# Lecture notes: a nanobody against a VapC family toxin

The target is a VapC family toxin, from a type II toxin-antitoxin system of *Candidatus* Pacearchaeota archaeon.

Target sequence: MEDSVCLDTDILIDLLRNKQEVVKWINENQEKVTLATTIINVFELYCGIYNYEFPEKKIEAVEELLSTLIILDLSLDIVQNASKEYGKLRKEGQLIGNEDLLIGATAFSAGFVLKTNNKKHFERIKGLKLI

Starting nanobody, numbered sequentially along the chain: QVQLVESGGGLVQPGGSLRLSCVDSRSLEGAAQMNWYRQAPGKERELVAALLVINIKKYADSVKGRFTISRDNAKNTVYLQMRDLKPEDTAVYYCNLFYFDEDEDEPWGQGTQVTVSS

The two are predicted to dock like this:
């Protein structure tokens, strides 16, 4: 088992929905591994929540979840590395979404494996480990 | 139509124990937060215990160490195990669930009476 795991947005949403498979995984691993998400994943969560008429309780649930995680920040070095990867993937005809690229670059830079249900896009980022 | 049913209350002596149950007609899957509140006569309803995302548990200071919240997903049941009961725990106890994808608050159930008297 990897020691440092970054949770993608879809995994965070599964936890907020109390999906048994994902909650079980967290409960079995949270004492063994360092759990994180990226600031870009946080942005995506809040974007989804502000589509609701009454987001206040959803915001509280997100805050409780985030309080248990390290939040990996974006930096100039991460942005520059993500931009190099963008250029490489563009030349290869393999572009992925900008948010996914930034998420992947942030997790990679911090030495985290990425837990996601969207492995097809993230596998295009060379060197990023997925689970 | 009642969606939540609380049960397990009763009359108990100080120092006694009770286990409250809350059964919802819906699956607990999807519930981001599961709460127990209580309301004593003439007082406001107050949060006693909460089961939050990834099984984080929170308790009011007055019950910490004495009450334990838990759930059984197979039975769609939330429990409040109360130990070392005191007269000040006398109240009607209510459960309340928050489902992440829903925009409206859940209506309150009838509650279950807990009375602690010597």

Everything below, structures and binding effects alike, was calculated rather than measured.

## Round 1: E102I

The mutation replaced Glu102, in CDR3, with isoleucine. I'd call E102I neutral for predicted binding to the target. In the baseline, the backbone of Glu102 hydrogen-bonded to the target's Lys58, and the backbone of Ile102 did the same. Since that bond did not depend on the side chain, losing the acid probably mattered little. The binder's Ile54 also gained a backbone hydrogen bond to the target's Asn27, with no visible benefit. The baseline stayed as it was.

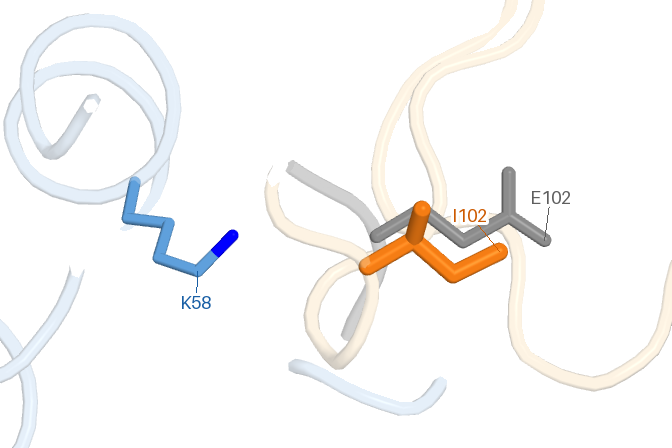
Close-up of E102I, with the old side chain in gray, the new one in orange and the target's Lys58 in blue. Each close-up shows one of several predicted models, with close polar atoms joined by dashes; the text goes by what most predictions agree on, which may be fewer bonds.

## Round 2: I54F and E102M

This round paired a CDR2 mutation, I54F, with a CDR3 mutation, E102M. In the double variant, predicted recognition of the target was poorer, so the baseline was kept. Ile54 had been resting against the target's Leu15, Ile26, Leu65 and Thr68, a largely greasy patch. Phenylalanine is also greasy but bulkier, and it may have been too large for that site. The variant's own contacts could not be modelled reliably, and the two mutations were not separated, so E102M may share the blame.

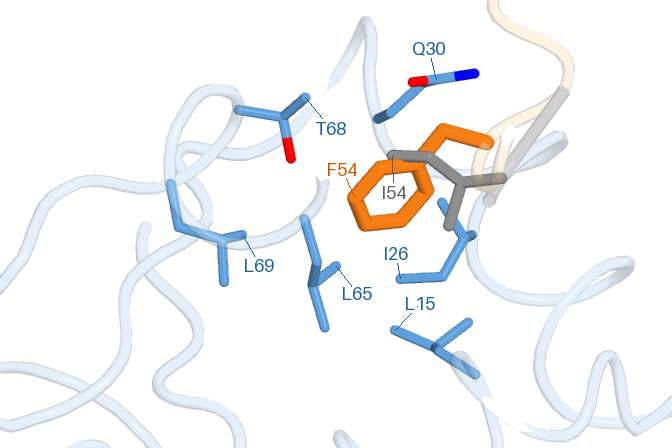
Close-up of I54F, with the target's Leu15, Ile26, Gln30, Leu65, Thr68 and Leu69.

## Round 3: A32L and D101K

A32L enlarged a CDR1 side chain, while D101K reversed a charge in CDR3. In comparison to the baseline, the binder carrying both showed a predicted loss of affinity for the target, and neither mutation was kept. Asp101 had formed a salt bridge with the target's Arg17. Lysine would bring a positive charge towards another positive charge, which is a plausible cause of the loss. Ala32 had made only slight contact with the target's Leu16 and Ala61. With no dependable model of the variant, the share owed to A32L stayed unknown.

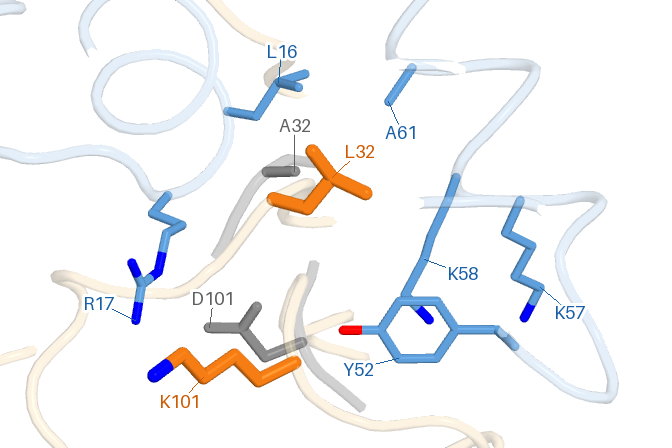
Close-up of A32L and D101K, with the target's Leu16, Arg17, Tyr52, Lys57, Lys58 and Ala61.

## Round 4: E29G and F100N

E29G removed a CDR1 side chain, and F100N exchanged an aromatic CDR3 residue for a small polar one. I'd call the pair a heavy loser for predicted binding to the target, and the baseline did not change. Phe100 had lain against the target's Leu16, Ile49 and Lys58, with its backbone hydrogen-bonded to Lys58. Asparagine offers far less greasy surface, which may explain much of the drop. Glu29 had only grazed the target's Arg17, Asn18 and Gln20, but its contribution was not isolated.

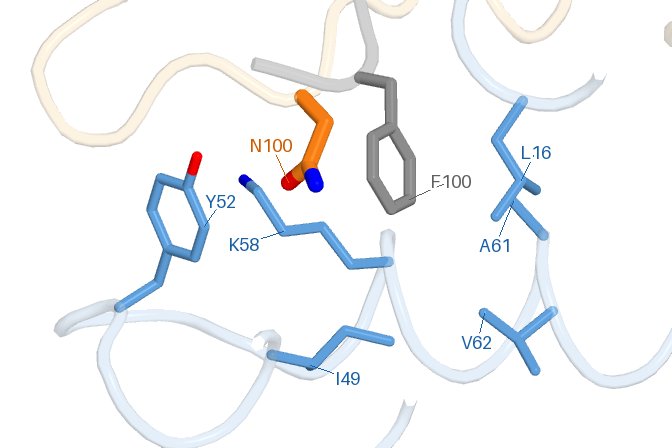
Close-up of F100N, laid onto the earlier design's pose, with the target's Leu16, Ile49, Tyr52, Lys58, Ala61 and Val62.

## Round 5: A32T

This was a single mutation in CDR1, from alanine to threonine. In the A32T variant, predicted recognition of the target was better, and the mutation was carried forward into a new baseline. Ala32 had made only slight contact with the target. The side chain of Thr32 formed a hydrogen bond to the backbone of the target's Leu16 and also rested against that residue. A small side chain able to hydrogen-bond seems to suit this spot. Elsewhere, the binder's Arg71 gained a hydrogen bond to the target's Gln20, while Ile56 lost its contact with Thr68.

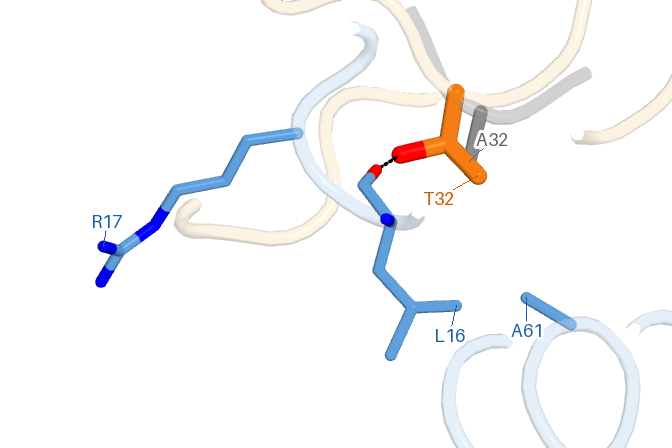
Close-up of A32T, with the target's Leu16, Arg17 and Ala61.

## Round 6: F98W and F100W

Both mutations exchanged a CDR3 phenylalanine for the larger tryptophan. In comparison to the baseline, the binder carrying F98W and F100W showed a predicted gain in affinity for the target, and both were carried forward. Phe98 had covered the target's Lys57 and Lys58; Trp98 reached Ala61 as well. Trp100 kept its predecessor's contacts with Leu16, Ile49, Lys58 and Val62, kept the backbone hydrogen bond to Lys58, and added Arg17. The broader aromatic surface probably helped, though the round cannot say which tryptophan mattered more.

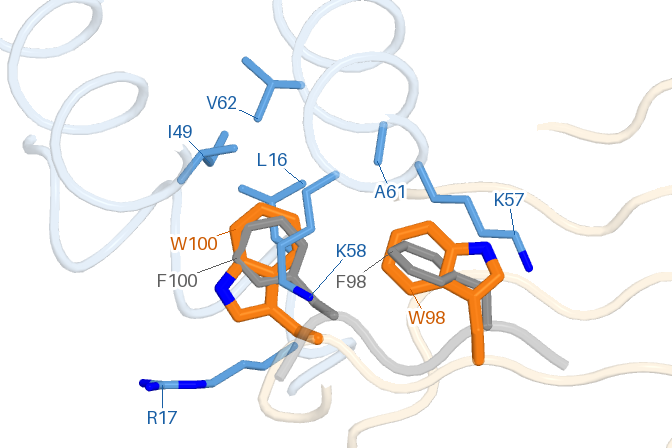
Close-up of F98W and F100W, with the target's Leu16, Arg17, Ile49, Lys57, Lys58, Ala61 and Val62.

## Round 7: E29L and D101S

E29L removed a negative charge from CDR1, and D101S removed another from CDR3. I'd call this pair a loser for predicted binding to the target, by a wide margin, and the baseline was retained. Glu29 had lain against the target's Lys19, whereas Leu29 found no steady partner. Asp101 gave up its salt bridge with Arg17, and Ser101 merely brushed Lys58. Losing acids beside a basic stretch of the target is a likely reason, but the two losses cannot be weighed separately. Several new CDR2 contacts did not make up for them.

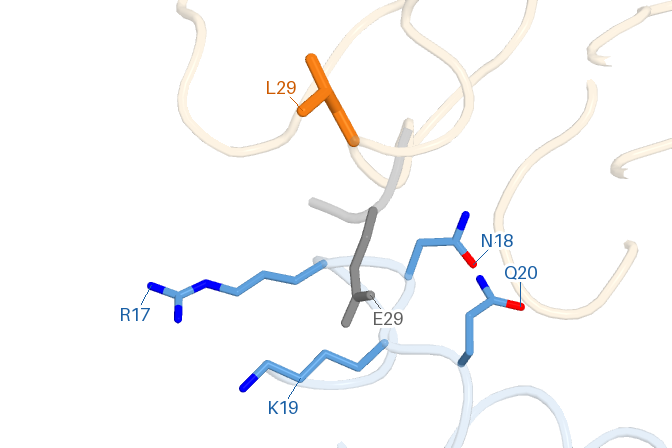
Close-up of E29L, with the target's Arg17, Asn18, Lys19 and Gln20.

## Round 8: T32K

Here Thr32 in CDR1 was replaced, alone, by lysine. In the T32K variant, predicted recognition of the target was much poorer, so threonine stayed in the baseline. Its side chain had been hydrogen-bonded to the backbone of the target's Leu16. Lysine is longer and charged, and probably could not take over this compact role. The new side chain could not be placed with confidence, so its actual contacts are unknown.

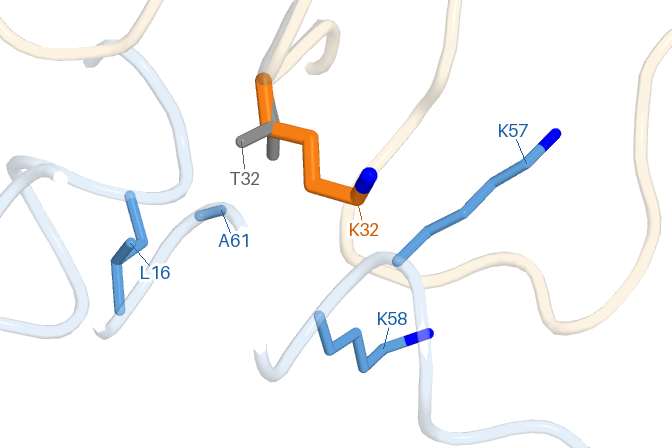
Close-up of T32K, with the target's Leu16, Lys57, Lys58 and Ala61.

## Round 9: L52K and I56R

Both mutations put a positive charge into CDR2. In comparison to the baseline, the binder carrying L52K and I56R showed no real change in predicted affinity for the target, and neither was carried forward. Leu52 and Ile56 had both rested against the target's Glu64; Lys52 and Arg56 each formed a salt bridge with it. Meanwhile the binder's own Lys58 lost its salt bridge to Glu64, and Ile54 and Asn55 lost hydrogen bonds to Asn27. The gains and losses may simply have cancelled.

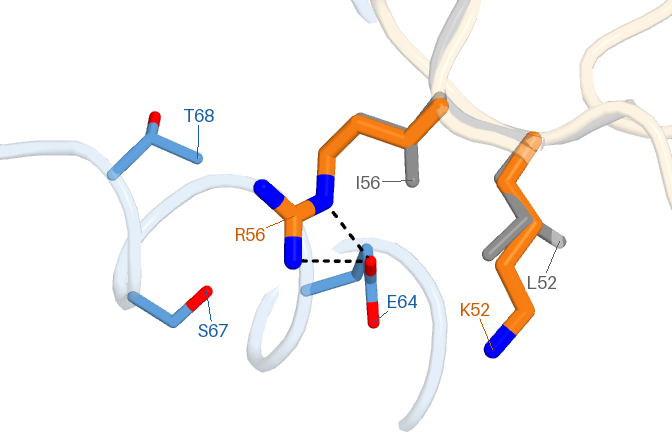
Close-up of L52K and I56R, with the target's Glu64, Ser67 and Thr68.

## Round 10: A31V and I56R

A31V slightly enlarged a CDR1 side chain, and I56R placed arginine in CDR2. I'd call the combination a winner for predicted binding to the target, and both mutations joined the baseline. Arg56 formed a salt bridge with the target's Glu64 and lay against Thr68, which suits an acidic neighbor, although the binder's Lys58 again lost its own bridge there. Position 31 lost its backbone hydrogen bond to Asn18, and Val31 made only light contacts. The gain cannot be assigned to either mutation, particularly as I56R had brought none alongside L52K.

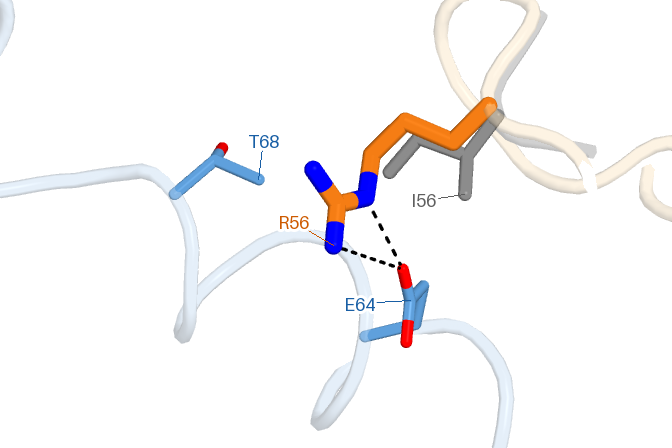
Close-up of I56R, with the target's Glu64 and Thr68.

## Round 11: L28A and L52K

L28A trimmed a CDR1 side chain, and L52K added a positive charge in CDR2. In the double variant, predicted recognition of the target was intact, neither better nor worse, and the baseline stood. Lys52 formed a salt bridge with the target's Glu64, but Arg56 was already paired with that residue, so a further positive charge may have added little. Against this, the backbone hydrogen bond from position 28 to Asn18 disappeared, as did the salt bridge between the binder's Asp105 and the target's Lys57.

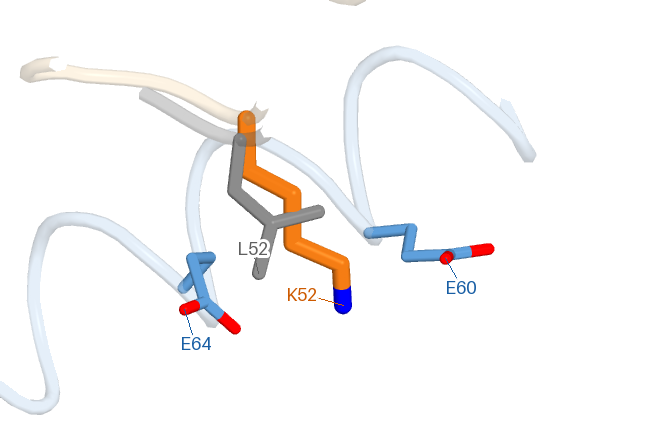
Close-up of L52K, with the target's Glu60 and Glu64.

## Round 12: Q33N

This single CDR1 mutation shortened the side chain while keeping its amide. In comparison to the baseline, the binder carrying Q33N showed a large predicted loss of affinity for the target, and glutamine was retained. Gln33 had only skimmed the target's Glu60, and Asn33 touched nothing steadily. Leu28 also lost its backbone hydrogen bond to Asn18, and Thr32 and Val53 lost contacts with Leu16 and Leu15. These changes hardly account for so large a drop, so the cause remains open.

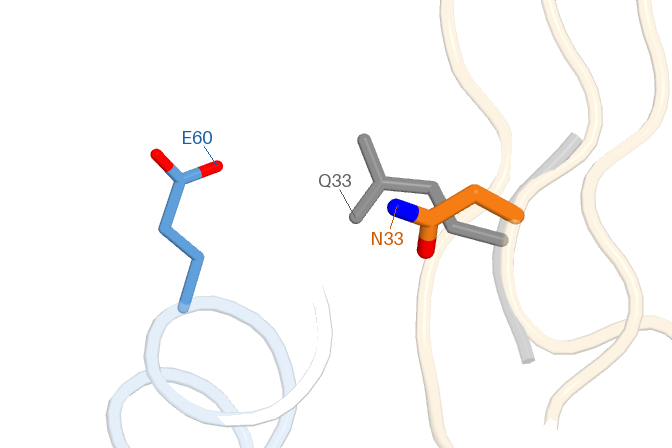
Close-up of Q33N, with the target's Glu60.

## Round 13: D103L and D105T

Both mutations removed an acid from CDR3. I'd call D103L with D105T a loser for predicted binding to the target, and the baseline kept its aspartates. The side chain of Asp103 had hydrogen-bonded to the backbone of the target's Glu53 and Phe54, despite the like charge of Glu53 nearby. Asp105 had formed a salt bridge with Lys57. Neither replacement made a steady contact. Losing these polar interactions probably hurt, though the share of each is unknown.

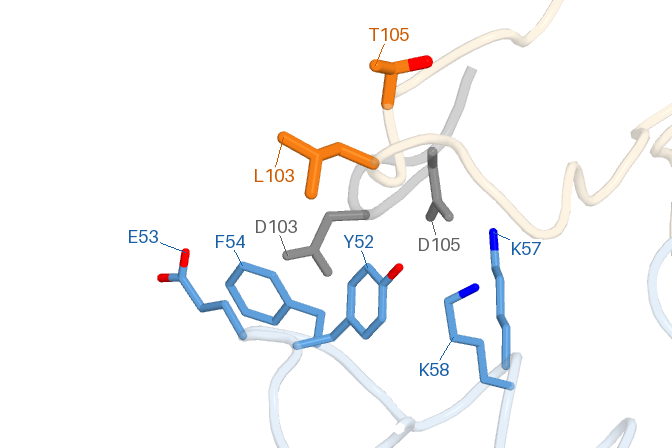
Close-up of D103L and D105T, with the target's Tyr52, Glu53, Phe54, Lys57 and Lys58.

## Round 14: I54L and D105Y

I54L was a subtle change of shape in CDR2; D105Y replaced an acid with an aromatic in CDR3. In the double variant, predicted recognition of the target was far poorer, and the baseline was unchanged. Leu54 still covered Leu15, Ile26 and Thr68, and added Leu65, but its backbone hydrogen bond to Asn27 was gone. Tyr105 still lay against Lys57 but could not replace the salt bridge. That lost charge pairing may have contributed, yet the contacts do not fully explain so large a fall.

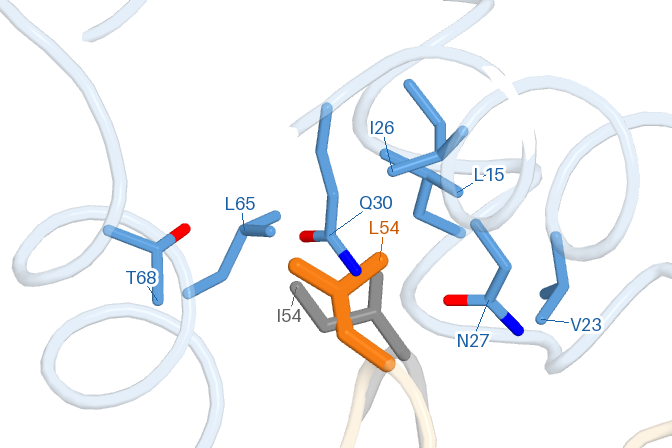
Close-up of I54L, with the target's Leu15, Val23, Ile26, Asn27, Gln30, Leu65 and Thr68.

## Round 15: E29D and V31W

E29D shortened an acid, and V31W introduced a large aromatic, both in CDR1. In comparison to the baseline, the binder carrying them showed a predicted loss of affinity for the target, so neither was adopted. Trp31 rested against the target's Asn18, while Asp29 kept only a faint contact with Gln20. Nearby, Leu28 lost its backbone hydrogen bond to Asn18, and Thr32 its packing against Leu16. The bulk of tryptophan may have disturbed this loop, but E29D was not tested apart from it.

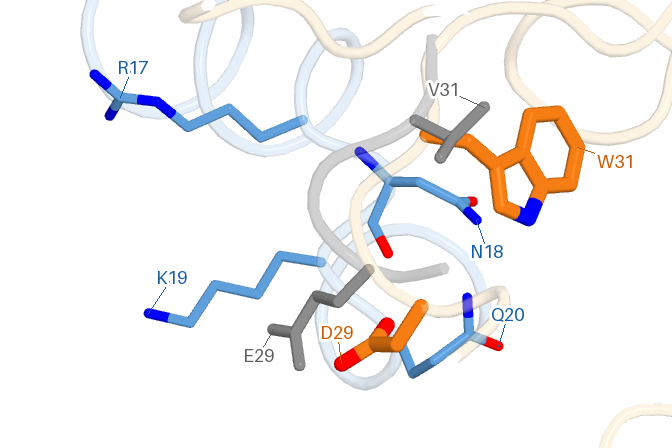
Close-up of E29D and V31W, with the target's Arg17, Asn18, Lys19 and Gln20.

## Round 16: L28A and M34S

Both mutations cut back greasy CDR1 side chains. I'd call L28A with M34S neutral for predicted binding to the target, and the baseline was left alone. Position 28 lost its backbone hydrogen bond to the target's Asn18, and Met34 had barely met that residue to begin with. Arg71 also lost its hydrogen bonds to Asn18 and Gln20, so a drop might have been expected; the contacts do not show why none appeared. Thr32 kept its hydrogen bond to Leu16.

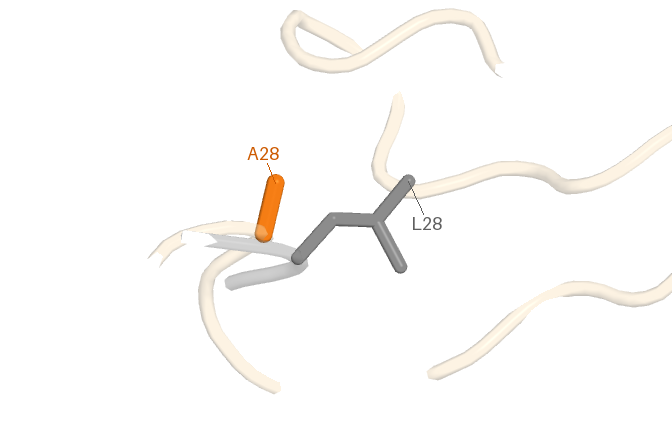
Close-up of L28A, where no target residue lies close enough to be drawn.

## The best design

The overall best was the baseline set in round 10, carrying A31V, A32T, I56R, F98W and F100W. It was predicted to bind far better than the starting nanobody.

Final sequence: QVQLVESGGGLVQPGGSLRLSCVDSRSLEGVTQMNWYRQAPGKERELVAALLVINRKKYADSVKGRFTISRDNAKNTVYLQMRDLKPEDTAVYYCNLWYWDEDEDEPWGQGTQVTVSS

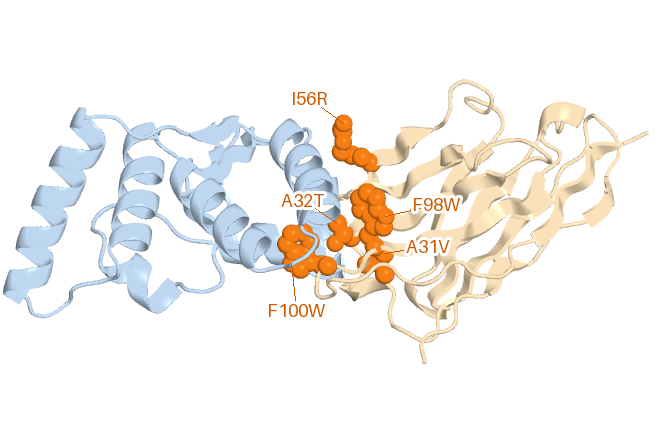
The whole final complex, with the target in pale blue, the binder in pale orange and the side chains that differ from the start as orange spheres.

## What this target wants from a binder

The clearest lesson concerns position 32, where two mutations were tested alone: the predictions favored threonine, small and able to hydrogen-bond to the backbone of Leu16, over alanine and, by a wide margin, over lysine. Gln33 should also be left alone, although its contacts do not reveal why.

In CDR3, the predictions favored broad aromatics at 98 and 100, set against the target's Lys57, Lys58 and neighboring greasy residues, and disfavored a small polar residue at 100. They also favored acids at 101, 103 and 105, facing Arg17, the backbone of Glu53 and Phe54, and Lys57. Every replacement there came with a partner, so the weight of each position is uncertain. Position 102 tolerated isoleucine, in keeping with its backbone contact.

In CDR2, isoleucine at 54 looked best for the greasy patch around Leu15 and Ile26; phenylalanine and leucine both accompanied losses, though never alone. Arginine at 56 suits Glu64, but its benefit depended on its companions, and adding lysine at 52 brought no gain.

In CDR1, replacing Glu29 always accompanied a loss, again never in isolation, whereas trimming Leu28 was tolerated in both pairs tried. The predictions advise against stripping acids that face the target's basic residues, and against bulk or positive charge at position 32.